The starting design is a 65-residue minibinder whose two helices, joined by an aspartate-rich loop, lie against a bacterial DUF3996 domain-containing protein.

Target: MKKMFLAFMATLLMVITISESNAAGPRGKDFGFGIMLGDPVGISINYYVSNDESLAAYLGASYFGGLRVGADYLFHFDAFNSKIVKMYAGPGLAFGFGRGRGIIYKENKNKFYYWEEDDTGIGARVIFGINIIPRRAPLEIFFEVGPLIGITPGFGVNVDASVGIRFYP

Starting design: DLLALEKATLKLAEKILEDELEDIKNDDDDDDDDDDYNLLKPIIKIVRFLISVVEKKEKKAKENQ

This is the structural model for those sequences.
């Protein structure tokens, strides 16, 4: 329980922490928001804390809760020698509230489960992705995929996959 | 309607990527142009595939009405 509380507090600190830095976002902007599709589906934000690190957060729906909230600390790197396309990877925390819309495999029953209302899910993930920042647009297109491990109300594993667009005003 | 939002978002992504591909093709002073061009082409194909999936779902939804 204390470890989960610390993980939740760390996620909140990552989302709340705002530092002045030179950002690597579209046209040099720090903060973007947009839409993500897939699972999770919903609203996504991203904040570049440096040229190669960002904090992302999202709010929407998922197999991991009717309301899914999460945050990731993302490391961006130039895997393609490209000014437009970068890869990223990083750890994240996920919180699901209410009825799930997906399946989490539980090892004990050899079955996939949907969870119902009155449960709060806590999980962790590692997300891997690419982002595309066109040279002339204030937009970021991203594709990401990664494993999620549900810790409570029970252990389970699944895969997140999303695509989206963020606008950097 | 979620299907409409998905289609609009993916079509916007396609247009953004196609515009960038055209900009790279027309830019003659950057040594990275061929690499970026070849990198964006499969990404656009993935977006087009996703659009076709959404359109197929949309067609099935209309036939079931």
């Amino acid at each position: 329980m204390k470890k989960m509380f610390l993980a939740f507090m760390a996620t909140l600190l990552m989302v709340i922490t705002i530092s002045e830095s030179n950002a690597a976002g579209p046209r040099g902007k720090d903060f973007g928001f947009g839409i993500m599709l897939g699972d999770p589906v919903g609203i996504s934000i991203n904040y570049y804390v440096s040229n190669d690190e960002s904090l992302a957060a999202y709010l929407g729906a998922s197999y991991f809760g009717g309301l899914r909230v999460g945050a990731d600390y993302l490391f961006h790197f130039d895997a393609f020698n490209s000014k437009i396309v970068k890869m990223y990877a990083g750890p994240g925390l996920a919180f699901g509230f209410g009825r799930g819309r997906g399946i989490i495999y539980k090892e004990n029953k050899n079955k996939f489960y949907y969870w119902e209302e009155d449960d709060t899910g806590i999980g962790a993930r590692v997300i891997f992705g690419i982002n595309i920042i066109p040279r002339r647009a204030p937009l970021e297109i991203f594709f990401e995929v990664g494993p999620l491990i549900g810790i409570t109300p029970g252990f389970g594993v699944n895969v997140d996959a999303s695509v989206g667009i963020r606008f950097y005003p | 309607d979620l299907l409409a939002l998905e289609k609009a978002t993916l079509k916007l992504a396609e247009k953004i990527l196609e515009d960038e591909l055209e900009d790279i093709k027309n830019d003659d002073d950057d040594d990275d142009d061929d690499d970026d061009y070849n990198l964006l082409k499969p990404i656009i194909k993935i977006v087009r595939f996703l659009i076709s999936v959404v359109e197929k779902k949309e067609k099935k939804a209309k036939e079931n009405q």

Binder helix 1 rests on hydrophobic strand residues of the target, including L37, I141 and I165, while helix 2 covers the target's F80, V85, I130 and F143. Between them, the binder's E20, D23 and D27 form salt bridges with the target's R135 and R136. All structures and binding effects here are computed, not measured. Each round makes a swap in the reference, the best design so far.

## Round 1: L17Y

What happens when L17, in helix 1, becomes tyrosine? Predicted affinity decreases sharply. The leucine sits against the target's I132 and I141, whereas the variant cannot be placed on the target with confidence. A bulky ring with a polar hydroxyl may fit poorly between these aliphatic side chains.

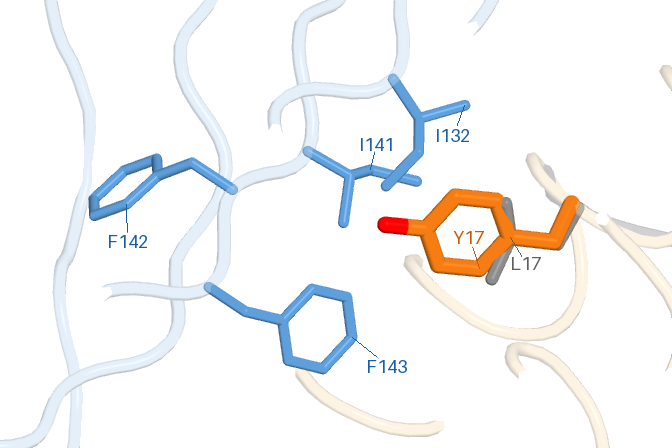
L17Y, laid onto the earlier design's pose, near target I132, I141, F142 and F143, with the old side chain gray, the new one orange and target residues blue. Dashes in these pictures mark polar contacts in a single prediction; only those that persist from model to model count as bonds in the text.

## Round 2: T9I

How does the design respond to T9I in helix 1? Predicted affinity holds about steady. Isoleucine keeps threonine's contacts with target L37 and I165 and adds I35, but binder A13 loses touch with target I141. Gain and loss may cancel, and T9 stays.

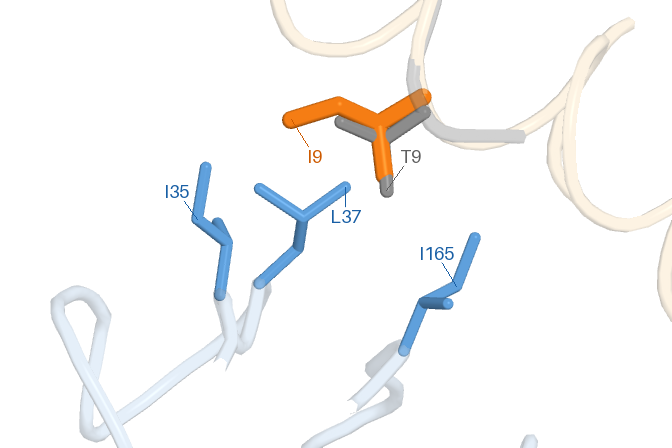
T9I with target I35, L37 and I165.

## Round 3: A13I

What about A13I, one turn further along? This variant is expected to be a stronger binder, and it becomes the reference. Isoleucine meets the same target residues as alanine, I141 and I165, but probably fills the hydrophobic space over them more fully. Nearby, binder T9 trades target I165 for I35, and binder L12 also leaves I165.

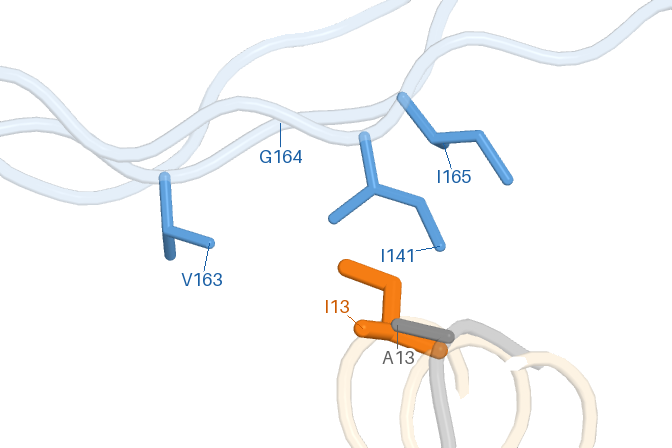
A13I with target I141, V163, G164 and I165.

## Round 4: E6L

What does E6L do near the start of helix 1? It brings a large decrease in predicted affinity. Both side chains touch target L37, so leucine might seem a natural match, but the surrounding contacts shift. Binder L5 gains target L37 and binder L12 regains I165, while the binder's T9, L10 and I43 lose target I35, L37 and I130, respectively. The helices may sit less well, though the contacts do not show why.

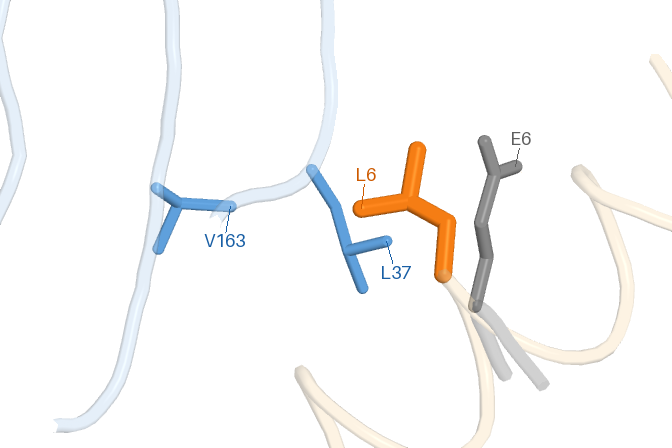
E6L with target L37 and V163.

## Round 5: D36N

What follows from D36N in helix 2? Predicted affinity is essentially unchanged, so D36 remains. Asparagine preserves the hydrogen bond to target S82 and the contact with I84, although binder L40 slips off I84. The negative charge appears dispensable.

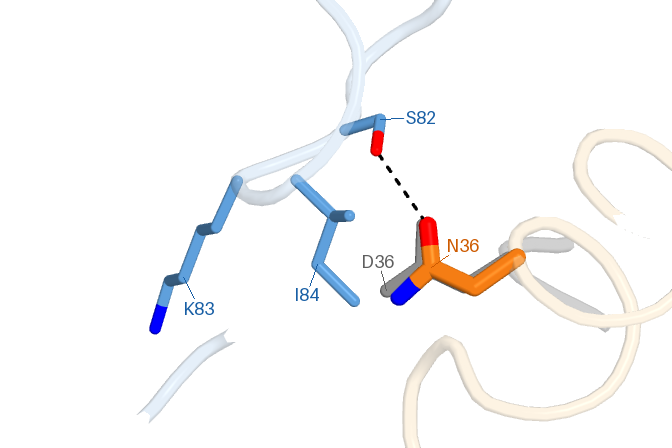
D36N with target S82, K83 and I84.

## Round 6: I24V

How does I24V, late in helix 1, compare? It is expected to bind about as well as the reference and is not kept. Either side chain only grazes target I84 and R135, so trimming a carbon probably removes little. Binder L40 again loses target I84.

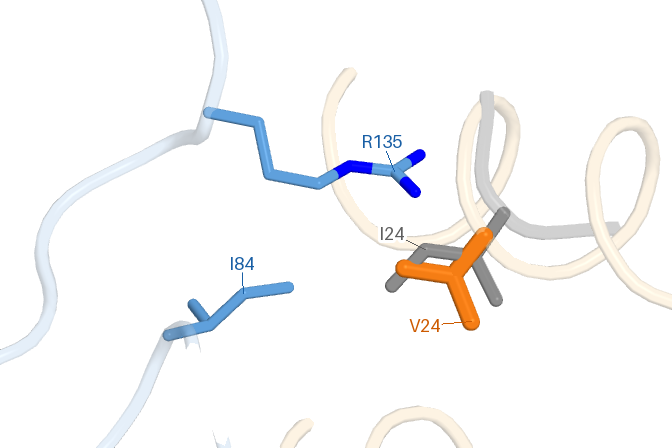
I24V with target I84 and R135.

## Round 7: K59A

Does K59A, toward the end of helix 2, make a difference? Predicted affinity stays level. Neither lysine nor alanine has a lasting contact with the target, and the reference keeps K59.

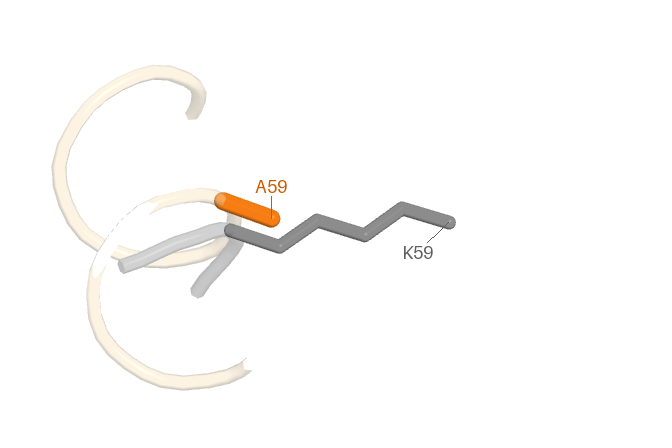
K59A, with no target residue close enough to draw.

## Round 8: L21A

What is the effect of L21A in helix 1? There is no appreciable change in predicted affinity. Although it neighbors the binder's E20, this position does not consistently touch the target with either side chain. L21 is retained.

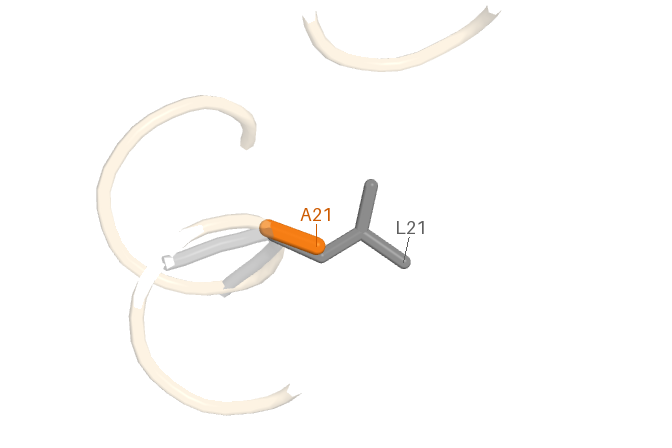
L21A, with no target residue close enough to draw.

## Round 9: D30E

And D30E, in the connecting loop? The variant is predicted to bind much as before and is set aside. Aspartate just brushes target R135, and the longer glutamate finds no regular partner, suggesting that the original contact contributes little.

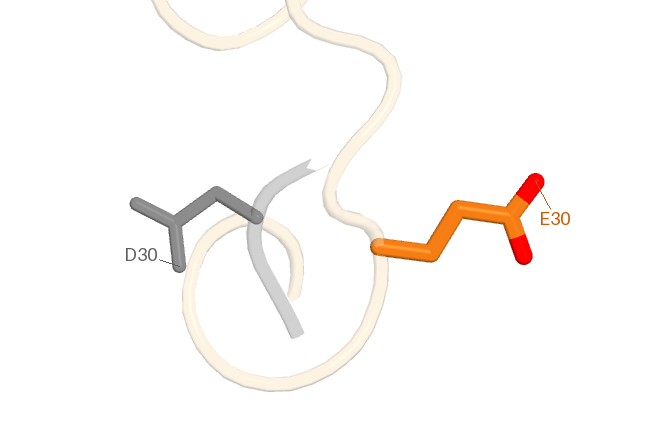
D30E, with the old binder laid onto the new pose and no target residue close enough to draw.

## Round 10: L40I

What comes of L40I in helix 2? Predicted affinity hardly moves. Leucine lies against target I84, while its isomer makes only glancing contact with I84, V85 and I132. Either hydrophobic shape seems acceptable, and L40 stays.

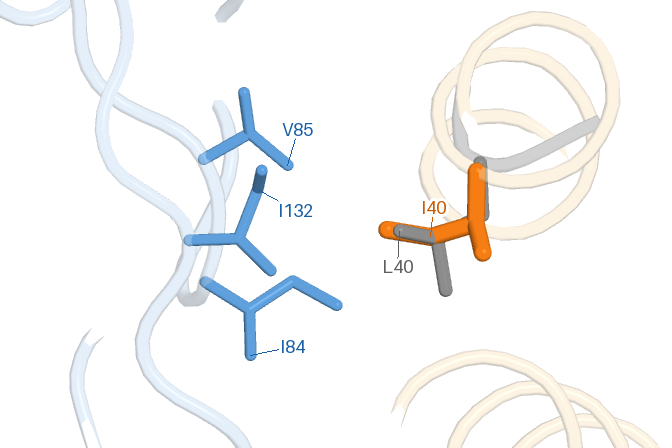
L40I with target I84, V85 and I132.

## Round 11: D36Q

How does glutamine fare in place of the binder's D36? The variant is expected to be a weaker binder. The hydrogen bond to target S82 disappears, and Q36 merely skims S82, K83 and I84, though binder D23 gains a contact with target R136. Since asparagine is tolerated, the likely problem is length: an extra methylene may carry the amide past its partner.

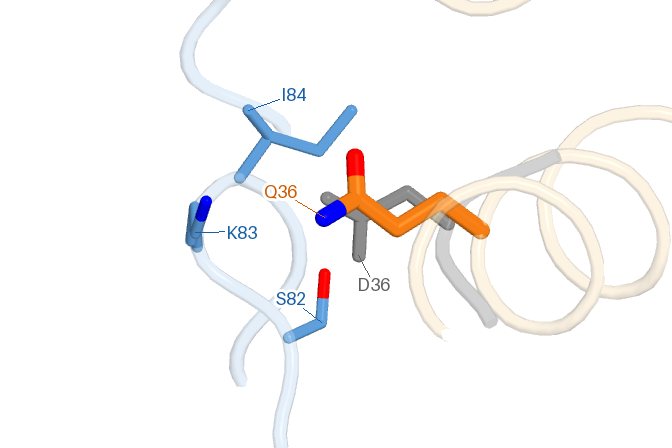
D36Q with target S82, K83 and I84.

## Round 12: K60E

What if K60, late in helix 2, becomes glutamate? Predicted affinity remains about the same. Neither residue engages the target, so the charge reversal probably goes unfelt at the interface. The swap is not carried forward.

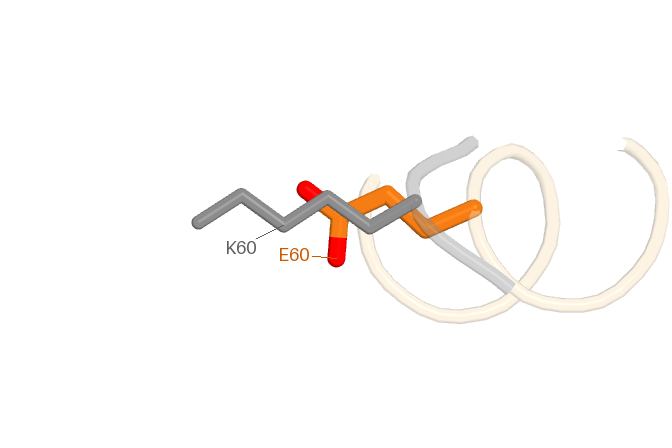
K60E, with no target residue close enough to draw.

## Round 13: E20D

What does E20D change in helix 1? Predicted affinity decreases. Aspartate still touches target P134 and hydrogen-bonds to the backbone of R135, but it loses glutamate's salt bridge with that arginine. The shorter acid apparently cannot manage both bonds, and a new contact between binder I24 and target R135 does not compensate.

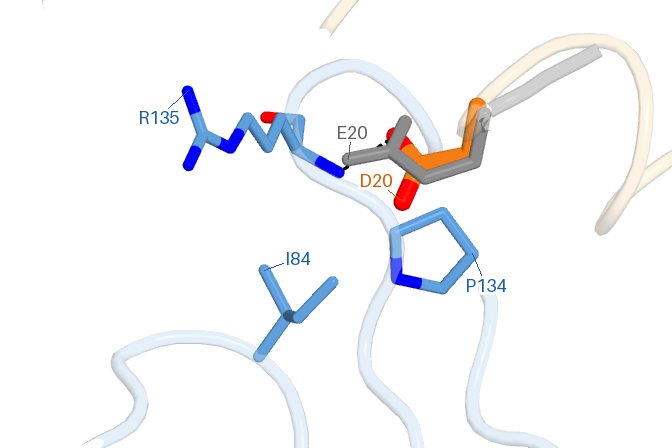
E20D with target I84, P134 and R135.

## Round 14: L39F

How does helix 2 take to L39F? The result is expected to be a much weaker binder. Phenylalanine keeps leucine's contacts with target F80 and V85 and adds I130, while binder L40 gains target I132. The added contacts do not explain the drop, but the rigid ring may crowd a space that leucine already fits.

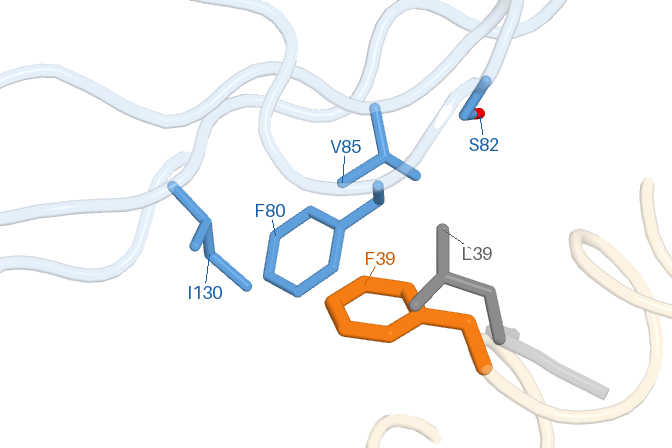
L39F with target F80, S82, V85 and I130.

## Round 15: I24W

What happens with tryptophan at the binder's I24? Predicted affinity decreases. Where isoleucine only grazes the target, tryptophan presses against K83, I84 and R135, and binder D36 gains a hydrogen bond to the backbone of target K83. However, binder L17 loses target I132. Given that valine is tolerated, the bulky ring may be displacing more useful hydrophobic packing.

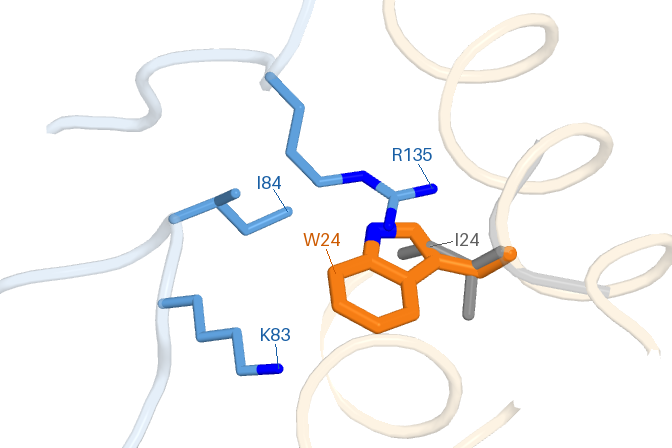
I24W with target K83, I84 and R135.

## Round 16: D35H

What does D35H do early in helix 2? Predicted affinity increases, making this variant the reference. Aspartate has only a faint contact with target N81, whereas histidine hydrogen-bonds to the backbone of target F80. Unlike a charged aspartate, its ring can donate a hydrogen bond, which plausibly helps anchor the helix to this target loop.

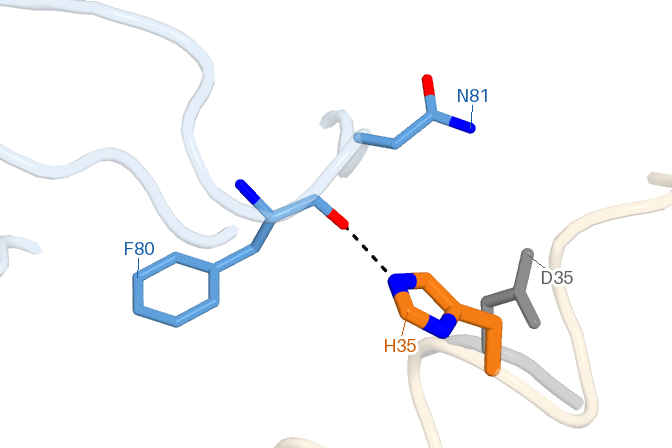
D35H with target F80 and N81.

## The resulting design

The best design overall carries A13I and D35H. It has a confidently modelled interface and is expected to be a much stronger binder than the starting design.

Final design: DLLALEKATLKLIEKILEDELEDIKNDDDDDDDDHDYNLLKPIIKIVRFLISVVEKKEKKAKENQ

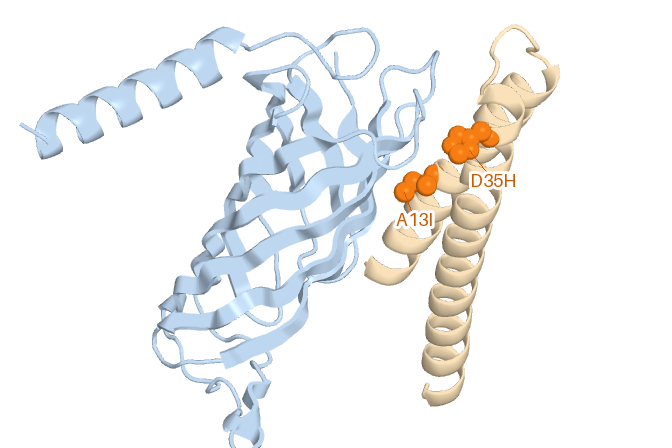
The whole final complex, with the target pale blue, the binder pale orange and the side chains that differ from the start as orange spheres.

## What this target wants

Over the target's strands, the predictions favor aliphatic side chains that fit without crowding: isoleucine at binder position 13 against I141 and I165, and leucine at 17 against I132 and I141. Leucine also suits binder position 39, against target F80 and V85. The binder's L10, I16, I43 and V47 extend this hydrophobic face, though none is varied here.

At the target's loops, the predictions favor polar groups with the right reach. These are glutamate at binder position 20 for R135, aspartate or asparagine at 36 for S82, and histidine at 35 for the F80 backbone. The binder's D23 and D27, also untested, add salt bridges to the target's arginines.

The predictions argue against the aromatic swaps L17Y, I24W and L39F, against the length changes E20D and D36Q, and against E6L despite its hydrophobic neighbor on the target. The swaps tried at binder positions 9, 21, 30, 40, 59 and 60 leave predicted affinity about where it was.